# Side chains at a minibinder interface with a DUF1917 protein

Target, a DUF1917 domain-containing protein from Methanomicrobiales: METTESLAGIAFGIFTIFFGKRLEAKNTPLFDLIHRPDDLRTACEEALASFQEEYPPLAEAIRNDPGDADAIAALYHDGEGILPSKTVRMHWIIQDAPGSHPEAVNAEAAGKWLIFLEKDAADPIWEKIRDATWAGDLGISAKVSTAKPNPQSRDDRLVIYVYTSNWEETDEVMRVREKLRDFGIIDRIGYKRNIETFAGEYSSVGKRVTYYNA

Starting minibinder, 67 residues: SRKEAKQLIEVYKKAAKKNKRPKVKKKLEEMIKNVEEKLSKSPVNEEIAQDLDDIFQDIFATKYDGQ

All structures and changes in binding were computed, not measured.

At the starting site, binder helices 1 and 3 lay against a largely hydrophobic target surface including L7, I10, I14, I17, Y55 and L58. The binder's C-terminal tail reached a more polar region around target K143, Y163 and N194. Each round mutated the best design so far, called the parent sequence.

## 1. R21N, Q57N and D58F

Carrying R21N, Q57N and D58F, the binder was predicted to bind far better than the starting sequence. In helix 3, Q57 had only grazed target W92, whereas the shorter N57 hydrogen-bonded to it and packed against target H91. Loop residue 21 exchanged a hydrogen bond to the target P102 backbone for packing against target F198, and position 58 had no lasting contact before or after. The binder also shifted, so no single mutation could take the credit. All three were carried forward.

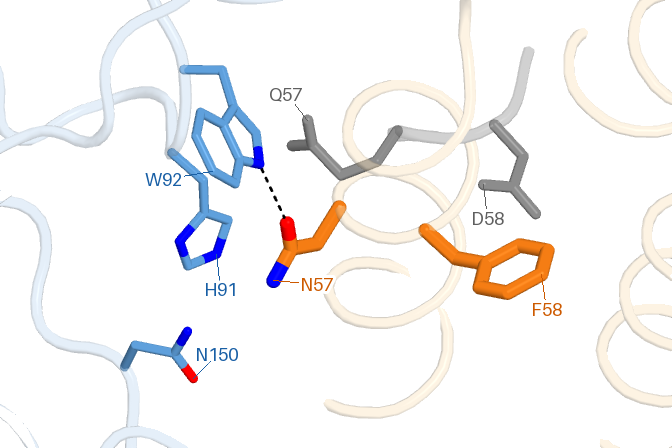
Q57N and D58F near target H91, W92 and N150, with old side chains gray, new ones orange and target residues blue. Only one of the repeated predictions is pictured each time, with dashes for its possible hydrogen bonds; the text goes by what most predictions agree on, which may be fewer bonds.

## 2. D53R and Q67L

Against the parent sequence, the D53R/Q67L variant lost heavily on predicted affinity. D53, in helix 3, had formed a hydrogen bond with target H91 and a salt bridge with target K148. R53 paired with target E5 instead, the binder moved, and tail residue 67 left target P102. Repulsion between arginine and target K148 was a plausible cause, although D53R was not tested alone.

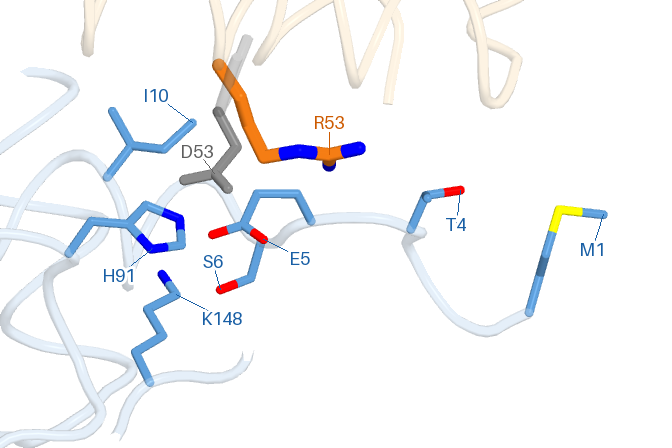
D53R with target E5, H91 and K148.

## 3. V11L, N57W and Y64F

With V11L, N57W and Y64F, the binder's modelled hold on the target loosened. In the tail, Y64 had hydrogen-bonded to target D96 and nestled among target H101, P102, V105, I140, S141 and Y163. F64, lacking the hydroxyl, kept only target P102. That loss may have outweighed the added packing of L11 against target I14 and W57 against target M90.

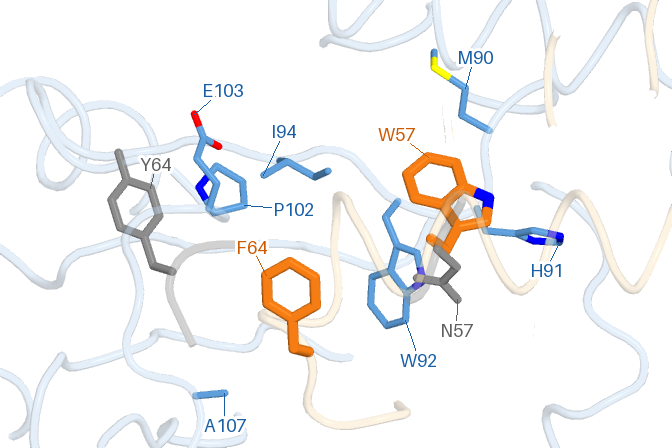
Y64F and N57W near target M90, W92 and P102, with the old binder laid onto the new pose.

## 4. A5L

The A5L variant was expected to bind far more weakly than the parent sequence. A5, in helix 1, had brushed target L7, while L5 made no stable target contact. The binder shifted, taking its K3 and E4 off target P57. Perhaps the parent's arrangement left no room for a larger side chain.

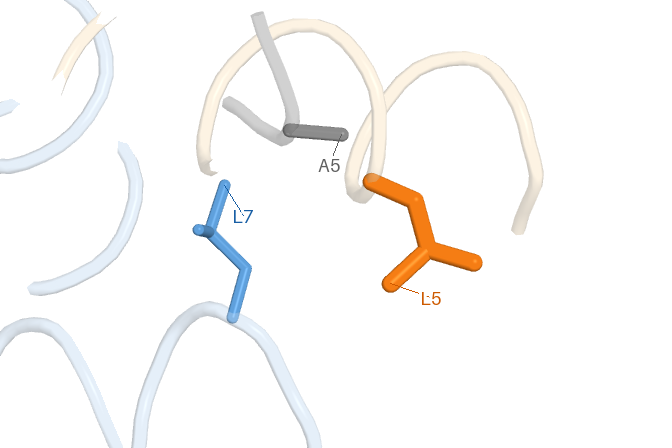
A5L beside target L7.

## 5. Q67V

Carrying Q67V, the binder was predicted to bind much like the parent sequence, which was retained. The terminal glutamine had rested on target P102, while valine only skimmed that residue and its neighbours, suggesting that this packing mattered little.

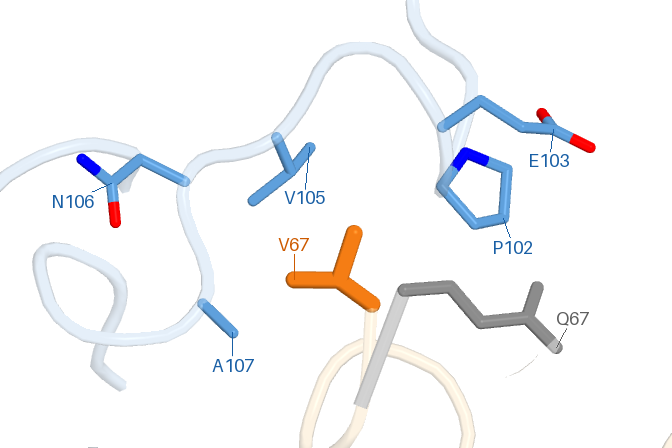
Q67V near target P102, V105 and A107.

## 6. A49M

Against the parent sequence, the A49M variant lost on computed affinity. A49, in helix 3, had packed against target T3. Methionine reached target S6 and L7 instead, and binder L52 lost contact with the latter. The longer side chain may have displaced useful packing.

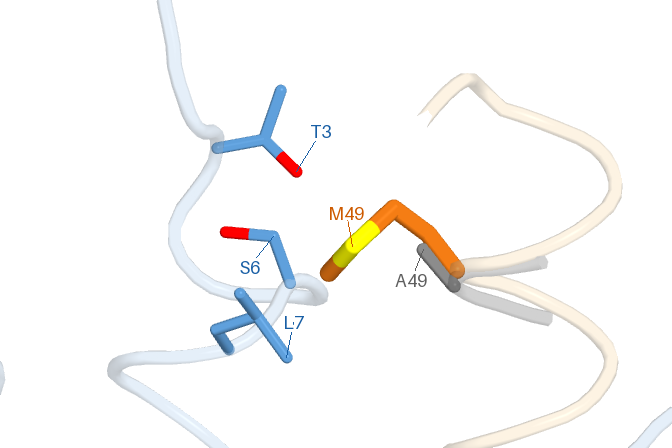
A49M with target T3, S6 and L7.

## 7. N57L

With N57L, the binder's predicted hold loosened sharply. The variant could not be placed reliably on the target, so its contacts were unknown. Leucine resembles asparagine in size but cannot replace its hydrogen bond to target W92, which suggested a need for polarity here.

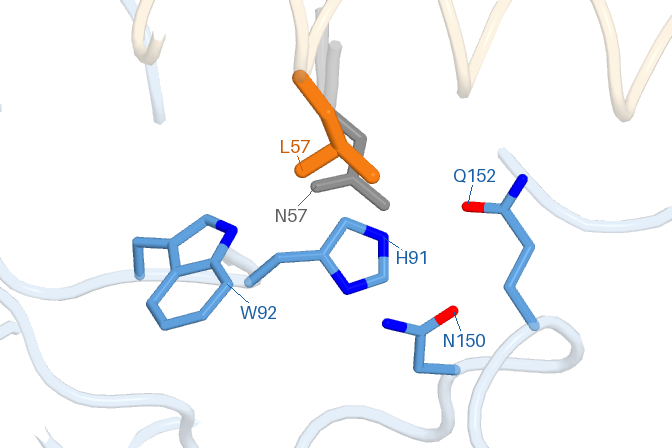
N57L with target H91 and W92.

## 8. E4V

The E4V variant was expected to bind more tightly than the parent sequence. In helix 1, E4 had packed against target P57 and A61, and valine kept those contacts while adding target L7. These partners are all nonpolar, so a compact hydrocarbon probably suited them better than a carboxylate, which is costly to remove from water. E4V was carried forward.

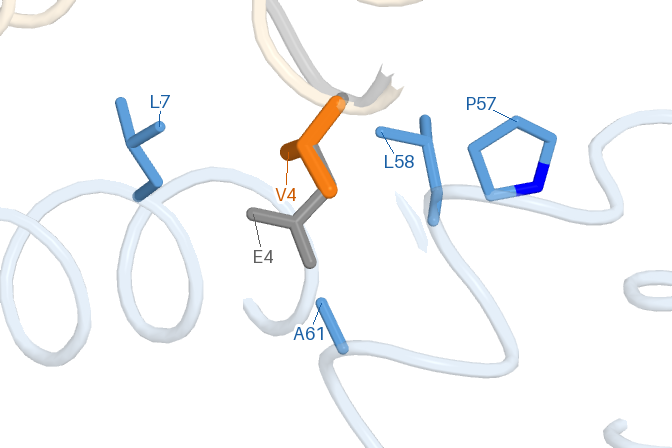
E4V among target L7, P57, L58 and A61.

## 9. D53N

Carrying D53N, the binder was predicted to bind about as well as the parent sequence, and D53 stayed. Asparagine preserved the contacts with target I10 and H91 and replaced the salt bridge to target K148 with a hydrogen bond. A negative charge therefore seemed dispensable, provided hydrogen bonding remained.

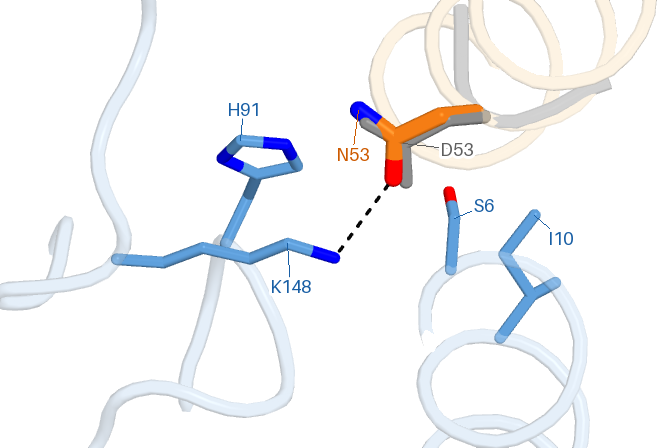
D53N with target I10, H91 and K148.

## 10. Q7V, F56W and A61L

Against the parent sequence, the Q7V/F56W/A61L variant lost on predicted affinity. In helix 1, position 7 kept its partners, target Y55, P57 and L58. In helix 3, W56 lost phenylalanine's contact with target G13, while L61 added target Y161. A helical glycine leaves a shallow hollow that may fit phenylalanine better than tryptophan, but the mutations were not separated.

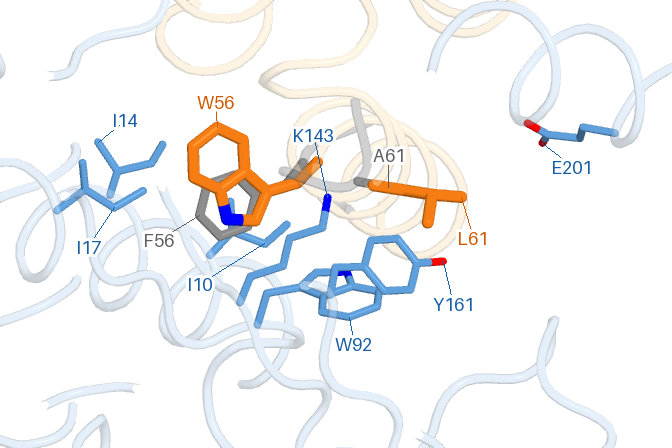
F56W and A61L near target I10, I14, I17, W92 and Y161.

## 11. N21R and F60Q

With N21R and F60Q, the binder's modelled hold tightened. Residue 21, arginine once more, moved from target F198 to A107. In helix 3, Q60 kept phenylalanine's packing against target I17 and W92 but lost target I94 and a backbone hydrogen bond to target K143. In the tail, D65 gained target T197, and G66 replaced Y64 in bonding to target N194. These contacts did not clearly explain the gain. Both mutations were carried forward.

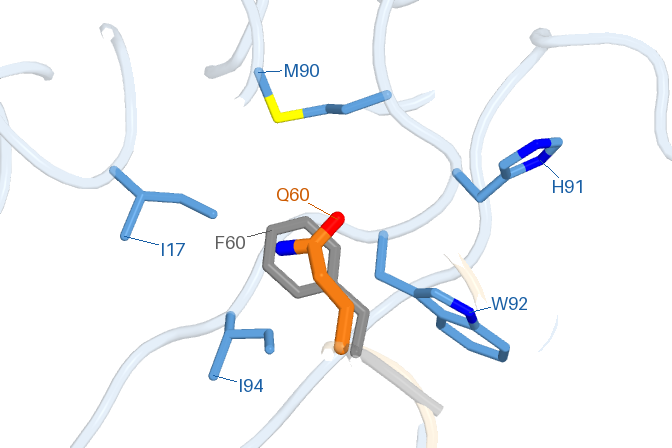
F60Q with target I17, W92 and I94.

## 12. N57Q and A61D

The N57Q/A61D variant was expected to bind about as tightly as the parent sequence and was not adopted. Q57 still touched target H91 but lacked the hydrogen bond to target W92. D61, a helical turn away, now bonded to that tryptophan where alanine had packed against it, so one mutation may have compensated for the other.

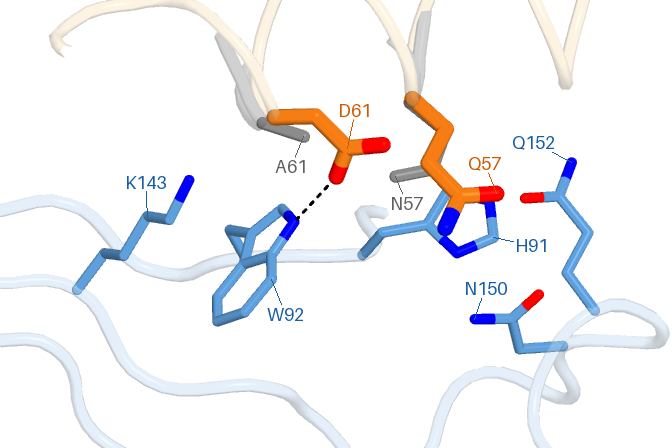
N57Q and A61D with target H91, W92 and K143.

## 13. V11W

Carrying V11W, the binder was predicted to bind like the parent sequence, so V11 stayed. From helix 1, tryptophan retained target Y55 and reached target I14 and I17, while binder Q60 lost the latter. The large ring may have mostly redistributed packing.

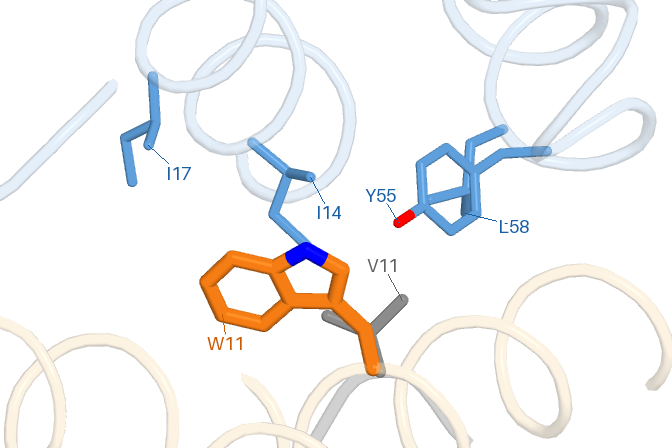
V11W with target I14, I17 and Y55.

## 14. K3I, L8K and F58L

Against the parent sequence, the K3I/L8K/F58L variant fell far behind on computed affinity, and no dependable model of the complex emerged. In the parent, K3 had touched target P57, L8 had lain against target I10 and L58, and F58 had lacked a consistent partner. Placing a charge at hydrophobic position 8 was a likely, though unproven, cause.

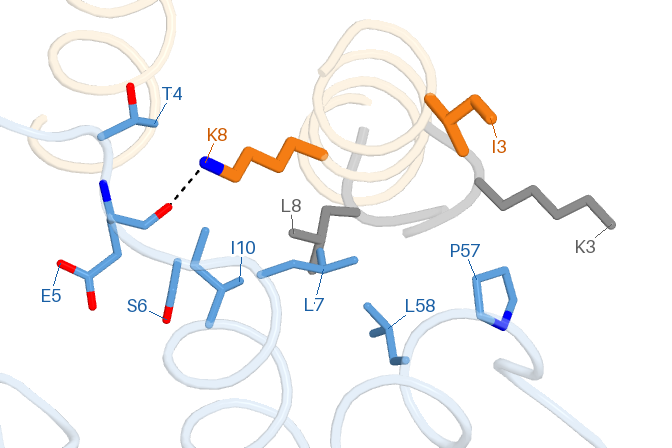
L8K and K3I near target I10, P57 and L58.

## 15. L8M, D54N and Q67V

With L8M, D54N and Q67V, the binder's predicted hold was essentially unchanged, and none was kept. M8 preserved leucine's contacts and added target L7 and A11, consistent with a preference for nonpolar side chains. Position 54 lost a glancing contact with target Q152, while position 67 spread from target I195 onto A107, E108 and N194 as well.

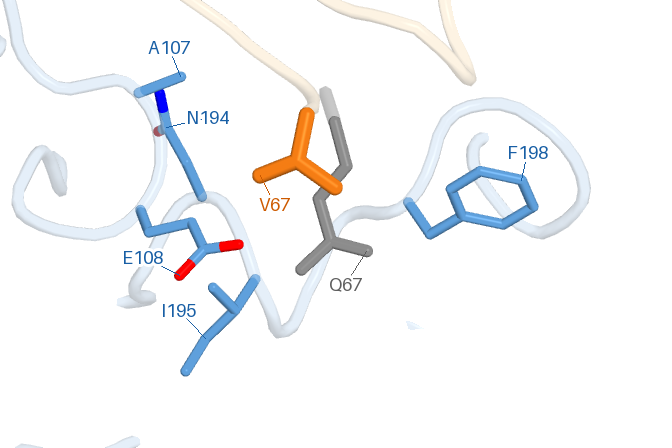
Q67V with target A107, E108, N194 and I195.

## 16. K23A and D53E

The K23A/D53E variant was expected to bind about as tightly as the parent sequence, which remained in place. Position 23, in helix 2, made no persistent target contact in either form. E53 kept aspartate's bonds to target H91 and K148 and added a hydrogen bond to target S6, so the site apparently tolerated a longer acid.

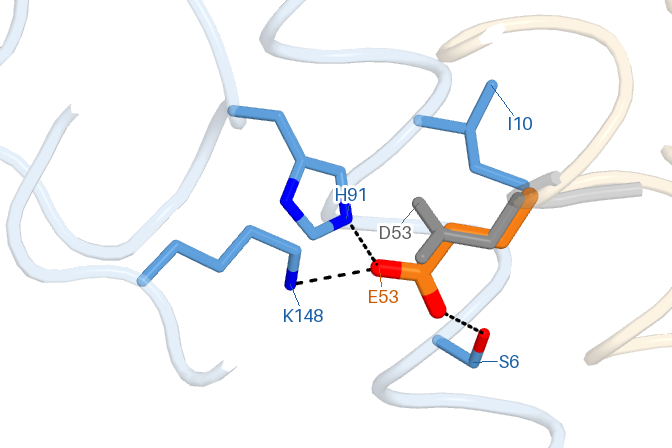
D53E with target S6, H91 and K148.

## 17. K23R and Q67V

Carrying K23R and Q67V, the binder was predicted to bind much like the parent sequence, and neither was adopted. Unlike lysine, R23 reached target F198 and formed a salt bridge with target E201, while V67 added target A107 and E108. Peripheral salt bridges often contribute little because water competes for the charges, as may have happened here.

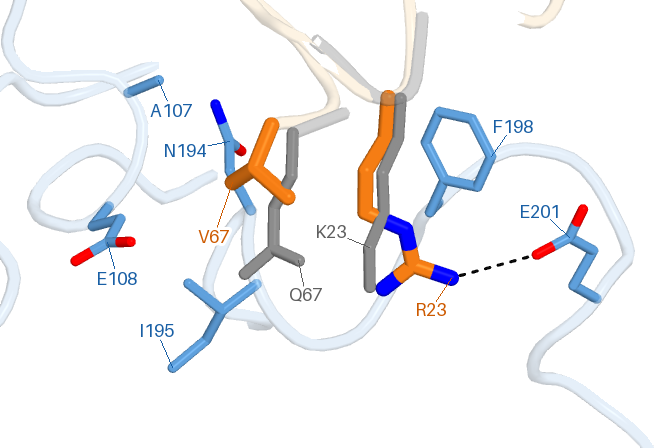
Q67V and K23R near target A107, I195, F198 and E201.

## 18. Q67V

Against the parent sequence, the Q67V variant roughly tied on predicted affinity and was not kept. Valine retained glutamine's contact with target I195 and added target A107 and E108. As in round 5, the details of terminal packing seemed unimportant.

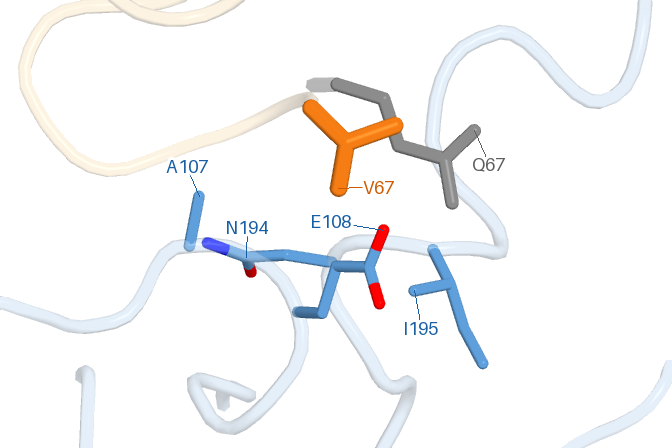
Q67V beside target A107, E108 and I195.

## The final design

The best design came from round 11 and was predicted to bind far better than the start. It carried E4V, Q57N, D58F and F60Q, with position 21 restored to arginine.

Final sequence: SRKVAKQLIEVYKKAAKKNKRPKVKKKLEEMIKNVEEKLSKSPVNEEIAQDLDDIFNFIQATKYDGQ

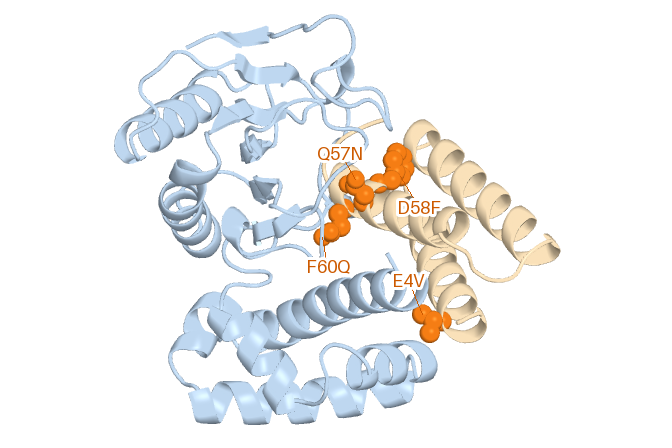
The final complex, with the target pale blue, the binder pale orange and side chains that differ from the start as orange spheres.

## What this target wants from a binder

The predictions favored nonpolar side chains at binder positions 4, 8, 11 and 56, covering the target surface formed by L7, I10, I14, I17, Y55, P57 and L58. Alongside, they favored polar partners: aspartate, asparagine or glutamate at binder position 53 for target H91 and K148, and asparagine at 57 for target W92. In the tail, Y64 engaged target D96 and D65 paired with target K112, although Y64 was changed only in combination and D65 never. Support for binder R21 and Q60 was likewise joint.

The predictions disfavored leucine at binder position 57 and bulkier replacements for alanine at 5 and 49. Less directly, they argued against positive charge at 8 or 53 and against removing the Y64 hydroxyl. Extra contacts at 11, 23 and 67 brought no clear computed benefit, so matching the local chemistry appeared to matter more than touching more of the target.